The target was the Myb-like domain-containing protein from Talaromyces sect. Islandici.

Target sequence: MAHGSKWTREQHRYIIIMKLGTNYLWREIADRFREKFPKTTVNGKDCESKFNKELKFGAERFWVEDFKRDGTIPEGDDAGRIIGLLVLWLGELPLENREL

Starting nanobody, numbered sequentially: QVQLVESGGGVVQPGRSLRLSCAASGSNFSILNAGWYRQAPGKQRELVASINVKRGTINYADSVKGRFTISRDNSKNTMYLQMNSLKPEDTAVYYCYAFAKVYLPGGPDEKDLYWGQGTQVTVSS

In silico complex, binder last:
């Protein structure tokens, strides 16, 4: 795992994308998080807390919501990178679990 | 459902050009956003270029700005990526994607992402 409680930027993006782009419950998001990031012990409450206290207020959350609304990607490498990850990671999921 | 088919990949020398095409087909859909991403061996996929259909806004990765141009033929549901001044670093499988709304009789319309199967671009002497 990422030993300790420090979250990487990629892990933040995973939580944002999974919450905004799927119909998974927080517990299900955490299960997939642990598969994606081995050696982590994150549970659904951890994911929900991180999202609700921090991630939903950040620019990346709004970029994903703008894309979902009408396909807009703001200028900038970071906006393109998170949407690129959204395209990649949702493609790894069953079609019925995506929610755009 | 929407199906995407890429074409135009190949092997070229540095400094040369290629033009990729992505044709979308299906029943009763409209495209909201479309674009290209690429994946080089051992690397994560990266977004190369995208276009918002309604607003006409275009985004490029910094590594391709000034060299690559995305465009659409509105009459054919076909998107293009003109790749000029190719470098060895551009070697990758290029995938098109589309974010599309599908109009369903009697039900709410659906939005989803669709992907092509990719076309190889190799830039080598």

All structures and effects described here come from a computer model's assessment of the interface, not from measurement.

## Mutant 1

N59->F replaced a CDR2 asparagine that hydrogen-bonded to the backbone of target I73. Predicted affinity was essentially unchanged, and the starting design remained the incumbent. The ring packed against target D77 and G80, perhaps trading the hydrogen bond for packing of similar value.

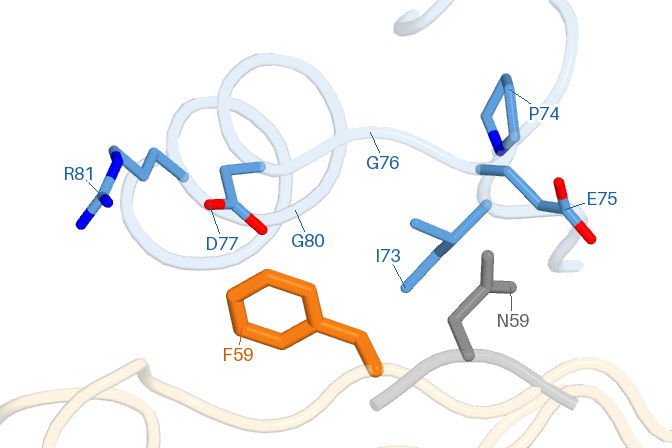
N59->F near target I73, D77 and G80, with the old side chain gray, the new one orange and target residues blue. The close-ups each come from a single predicted structure, whose polar contacts are dashed; the text goes by what most predictions agree on, which may be fewer bonds.

## Mutant 2

N59->D + D112->R changed the same asparagine and a CDR3 aspartate that grazed target L95, R98 and L100. The result was a large predicted loss. D59 sat near target E75, R112 made little contact, and binder N33, Y37 and N52 each lost an interaction. Repulsion from E75 may have contributed, though neither change was isolated.

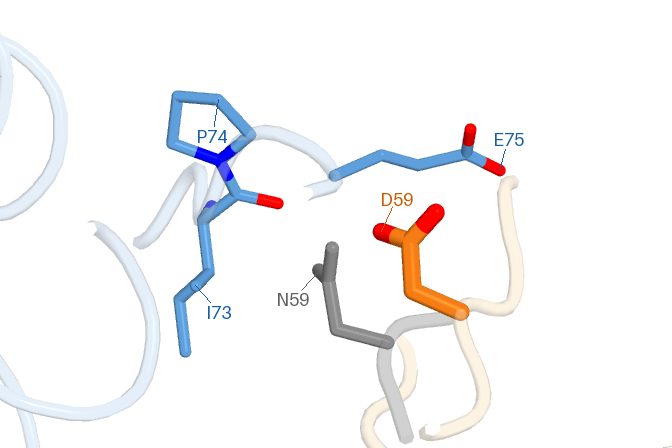
N59->D beside target I73, P74 and E75.

## Mutant 3

In N33->Y + N52->H, the CDR1 residue N33 had packed on target F67 and G71 and bonded to the G71 backbone, while N52 in CDR2 had bonded to the backbones of target D70 and G71. Predicted affinity was far lower. The nanobody shifted, Y33 met target I83, and H52 found no stable partner. Bulky rings probably fit poorly so close to the target's loop.

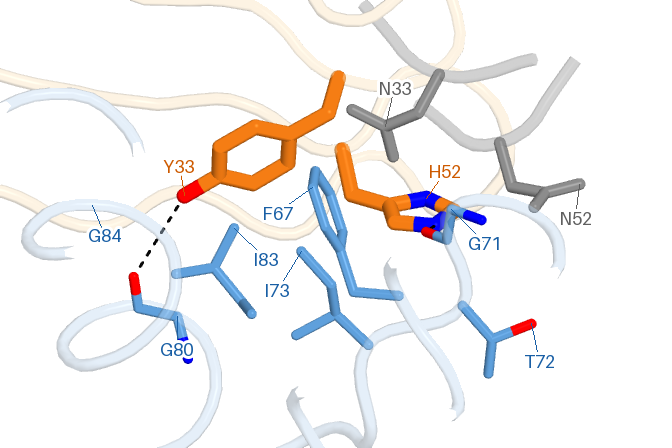
N33->Y + N52->H with target F67, G71, I73 and I83.

## Mutant 4

N33->D + F99->A altered N33 again, along with a CDR3 phenylalanine nestled against target F67, K68, G71 and L100. The predicted effect was strongly negative. No reliable binding arrangement emerged, so contacts could not be read, but removing the ring and adding charge at a packed position were both plausible costs.

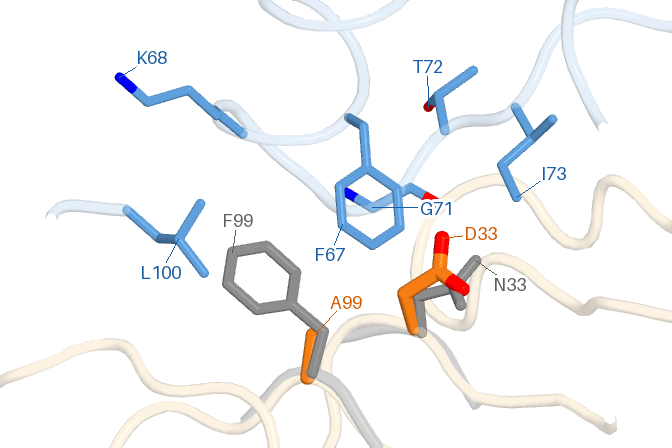
N33->D + F99->A laid onto the earlier pose, near target F67, K68, G71 and L100.

## Mutant 5

N59->K + F99->D put charges in place of the asparagine bonded to target I73 and the ring against target F67. This was predicted to diminish binding sharply. The model could not place the nanobody with confidence. An aspartate is costly to bury against nonpolar groups, although the lysine may also have mattered.

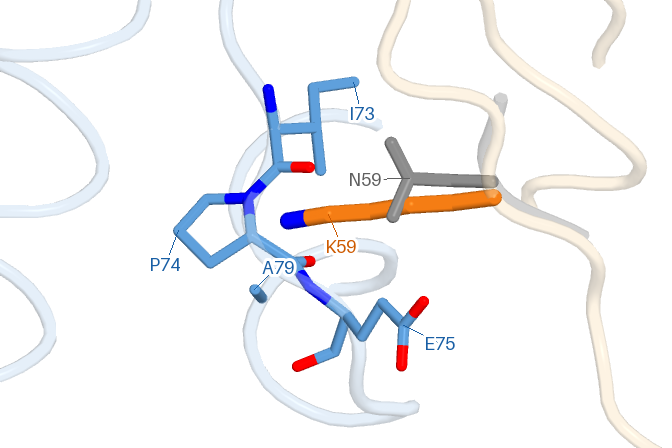
N59->K laid onto the earlier pose, near target I73, P74 and E75.

## Mutant 6

L32->I + N33->R changed two CDR1 neighbors, the first resting on target D70 and the second on target F67 and G71. A large predicted loss followed. The docking was again uncertain; arginine may simply have been too long for the space the asparagine occupied.

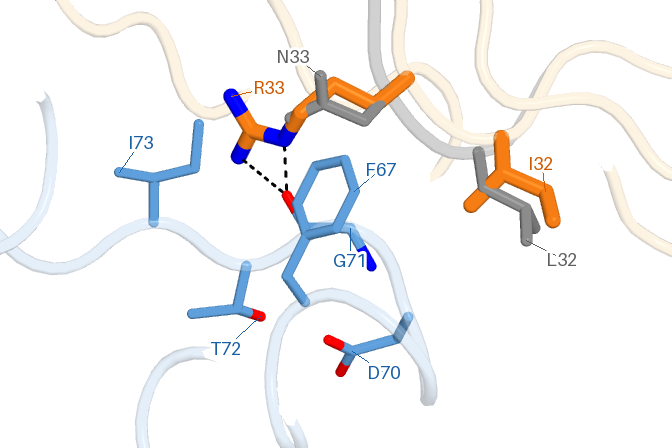
L32->I + N33->R near target F67, D70 and G71.

## Mutant 7

S50->Q + F99->L exchanged a CDR2 serine that brushed target I73 and the ring spanning target F67, K68, G71 and L100. Predicted affinity was lower. Q50 packed on I73, but L99 kept only F67, suggesting that a greasy side chain could not fully replace a broad, flat ring.

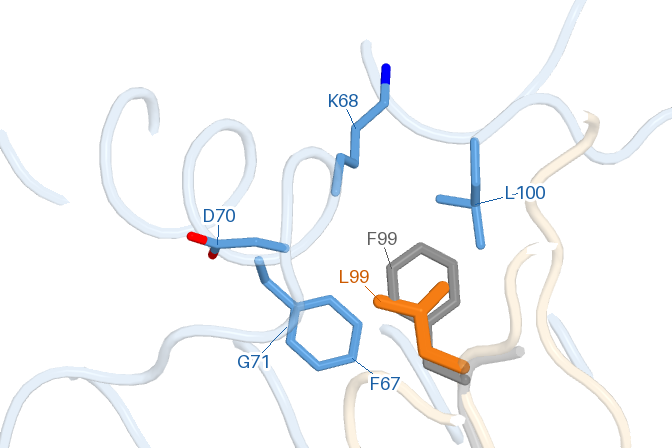
F99->L among target F67, K68, G71 and L100.

## Mutant 8

L113->G removed a CDR3 side chain that lay against target F67, V87 and L100. The change was predicted to diminish binding greatly. No dependable complex was modelled. Glycine probably left this hydrophobic patch uncovered, and may also have loosened the loop.

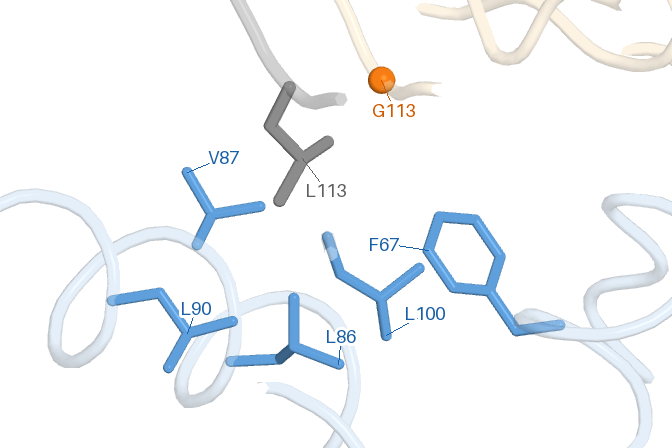
L113->G facing target F67, V87, L90 and L100.

## Mutant 9

L104->P + E110->I changed two CDR3 residues that had no stable contact with the target. The pair gave a predicted gain and became the incumbent. Neither new residue engaged the target, so contacts did not explain the result. Proline and isoleucine both restrict backbone motion and might have steadied the loop.

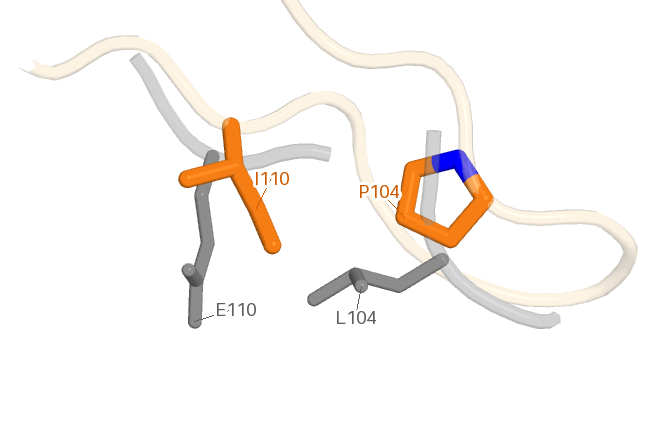
L104->P + E110->I, with no target residue close enough to be drawn.

## Mutant 10

N33->I + Y97->W replaced the asparagine against target F67 and G71 and a CDR3 tyrosine against target V87. Predicted affinity fell far below the incumbent's. Both new residues kept those partners, while I33 added target I73 and W97 added F67. Extra contacts evidently did not ensure a better fit, and they left the loss unexplained.

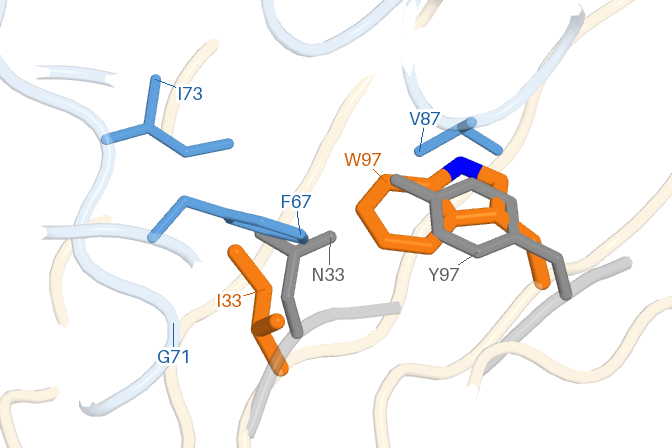
N33->I + Y97->W with target F67, G71, I73 and V87.

## Mutant 11

F99->Q changed only the ring that touched target F67, K68, G71 and L100. Its predicted effect was strongly negative. Glutamine packed on F67 and bonded to its backbone but lost the other partners. One hydrogen bond apparently could not repay the missing aromatic surface.

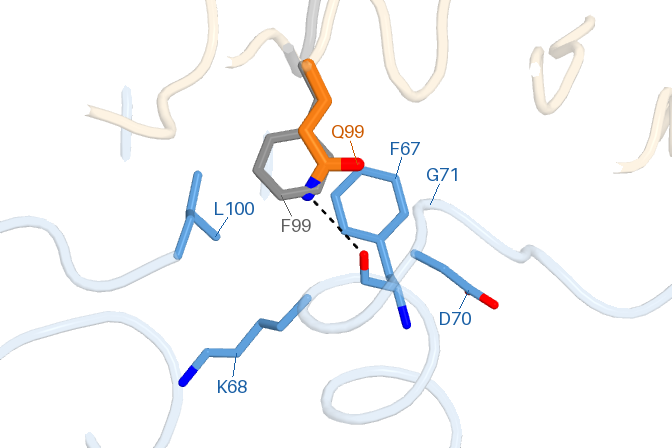
F99->Q among target F67, K68, G71 and L100.

## Mutant 12

N59->F + F99->Y changed the same ring and an asparagine that now only skimmed target I73, G76 and G80. The combination was predicted to boost binding and became the incumbent. Y99 kept all the phenylalanine's partners and added a hydrogen bond to the target K68 backbone. F59 packed on G80, framework Y37 bonded to the target G84 backbone, and framework W115 lost some packing.

Tyrosine offers both a ring and a hydroxyl, which probably suited this site. The neutral mutant 1 also pointed toward Y99, but it had a different background, so the credit remained uncertain.

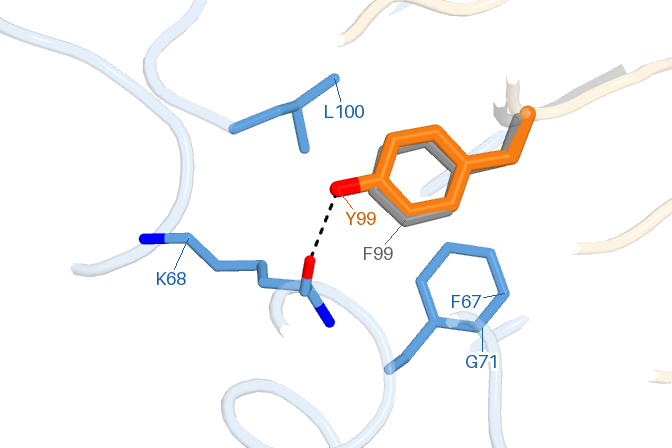
F99->Y among target F67, K68, G71 and L100.

## Mutant 13

N52->D swapped the amide bonded to the backbones of target D70 and G71 for a carboxylate of similar size. Predicted affinity was higher, making this the incumbent. D52 packed on target T72 and I73 and bonded to the I73 backbone. Nearby, binder K54 formed a salt bridge with D70, T57 packed on I73, and F59 reached target R81. The new hydrogen bond may have seated CDR2 better along the loop.

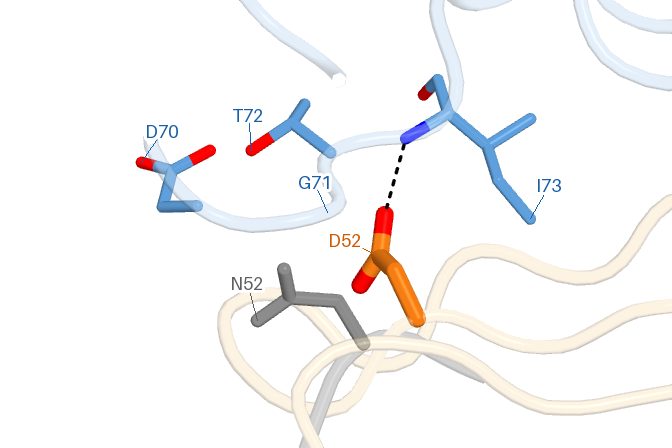
N52->D along target D70, G71, T72 and I73.

## Mutant 14

L113->W enlarged a residue that now packed on target V87, L90 and L100 and bonded through its backbone to target R98. The outcome was a predicted loss. Tryptophan added target F67 and L86, but the R98 bond disappeared and binder Y37, R45 and Y99 each lost packing. The larger ring probably displaced its neighbors.

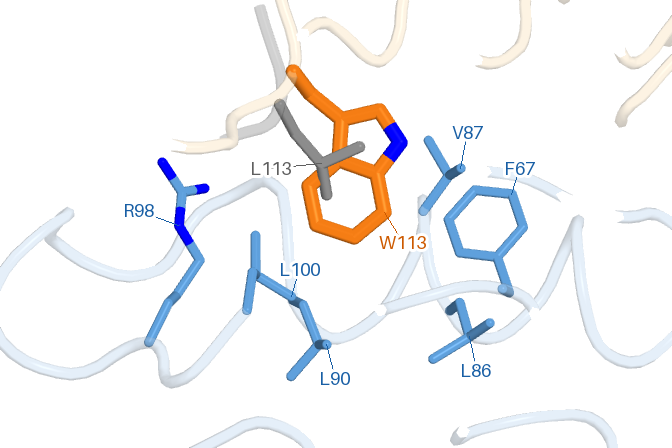
L113->W among target F67, L86, V87, L90 and L100.

## Mutant 15

D52->M replaced the aspartate that lay on target T72 and I73 and bonded to the I73 backbone. The predicted effect was negative. Methionine kept the packing but lost the bond, and the contacts recently gained by binder K54, T57 and F59 vanished. Packing alone seemed insufficient here.

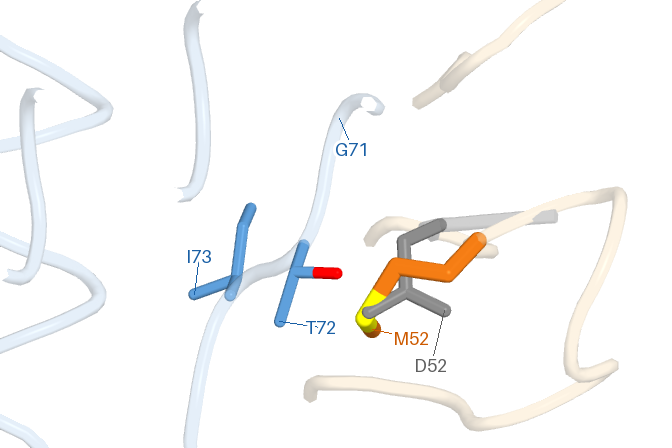
D52->M beside target G71, T72 and I73.

## Mutant 16

D52->T + F59->N changed that aspartate and removed the ring lying on target D77, G80 and R81. Predicted affinity dropped. T52 bonded to the backbones of target G71 and I73, but N59 made only glancing contact, and binder D62 lost its salt bridge to R81. The missing ring may have mattered in this background, though threonine could also have been responsible.

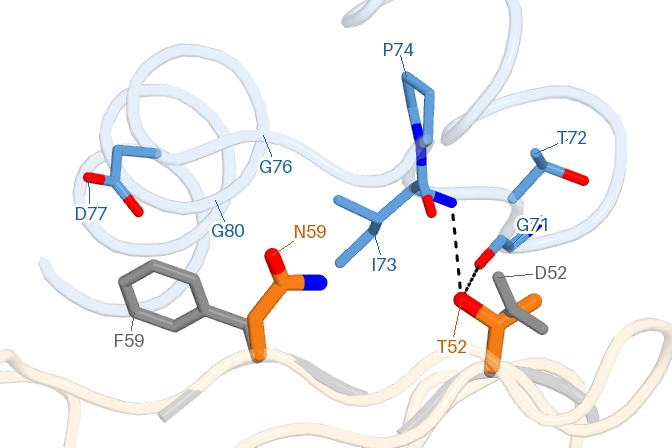
D52->T + F59->N near target G71, I73, D77 and G80.

## Mutant 17

I51->V + L113->R changed a CDR2 residue at the fringe of target I73 and the leucine against target V87, L90 and L100. Together they were predicted to diminish binding severely. V51 remained peripheral. R113 bonded to the V87 backbone but lost the packing and approached target R98, whose salt bridge with binder D112 broke. Positive charge on a hydrophobic patch beside another arginine was the likelier cause.

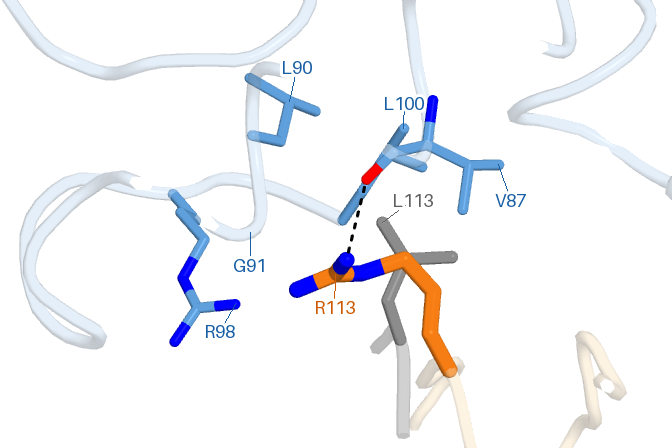
L113->R near target V87, L90, R98 and L100.

## Mutant 18

D52->S shortened and neutralized the side chain bonded to the target I73 backbone. The predicted effect was neutral, and the incumbent stayed. Serine bonded to the backbones of both target G71 and I73, suggesting that a small group able to reach I73 mattered more than negative charge.

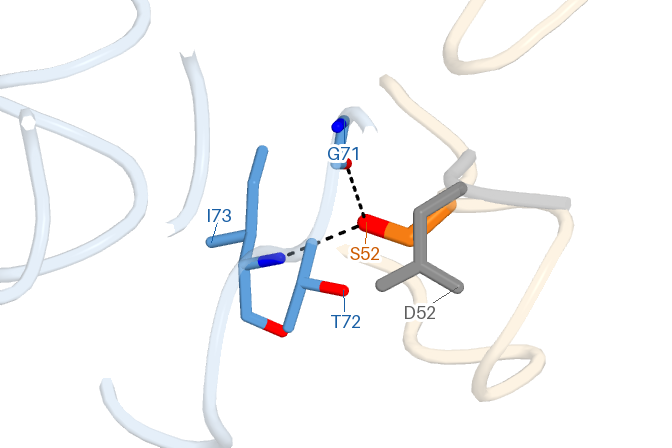
D52->S beside target G71, T72 and I73.

## What the predictions favor

The best design was mutant 13, carrying N52->D + N59->F + F99->Y + L104->P + E110->I. Its interface was confidently modelled, and its predicted affinity was far higher than the starting design's.

Final sequence: QVQLVESGGGVVQPGRSLRLSCAASGSNFSILNAGWYRQAPGKQRELVASIDVKRGTIFYADSVKGRFTISRDNSKNTMYLQMNSLKPEDTAVYYCYAYAKVYPPGGPDIKDLYWGQGTQVTVSS

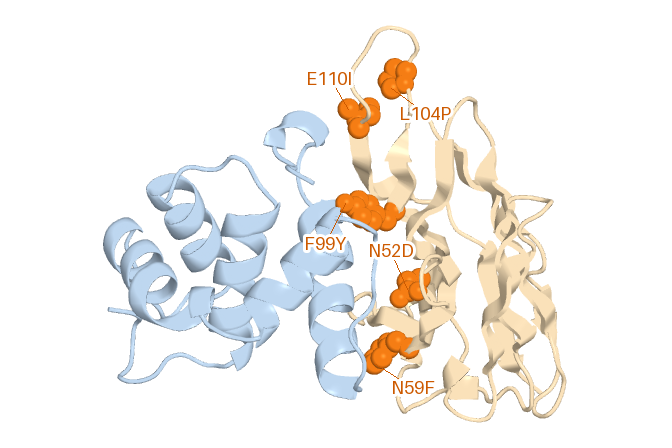
The final complex, with the target pale blue, the binder pale orange and the changed side chains as orange spheres.

On the target surface formed by F67, V87, L90 and L100, the predictions favored closely fitted nonpolar groups. Binder position 99 needed an aromatic ring, with tyrosine also bonding to the target K68 backbone. Position 113 did best with leucine, while binder Y37, Y97 and W115 helped cover V87.

Along the target loop from D70 to I73, the predictions favored small polar side chains that bond to backbone: aspartate or serine at binder position 52, and asparagine at 33, although 33 was never changed alone. Binder F59 covered the adjoining helix, and salt bridges joined binder K54, D62, K65 and D112 to target D70, R81, D77 and R98, respectively. The proline and isoleucine in CDR3 helped as a pair without engaging the target.

The predictions argued against losing the ring at 99, removing or enlarging the side chain at 113, and placing bulky residues at 33 or 52. More tentatively, they disfavored like charges near target E75 or R98.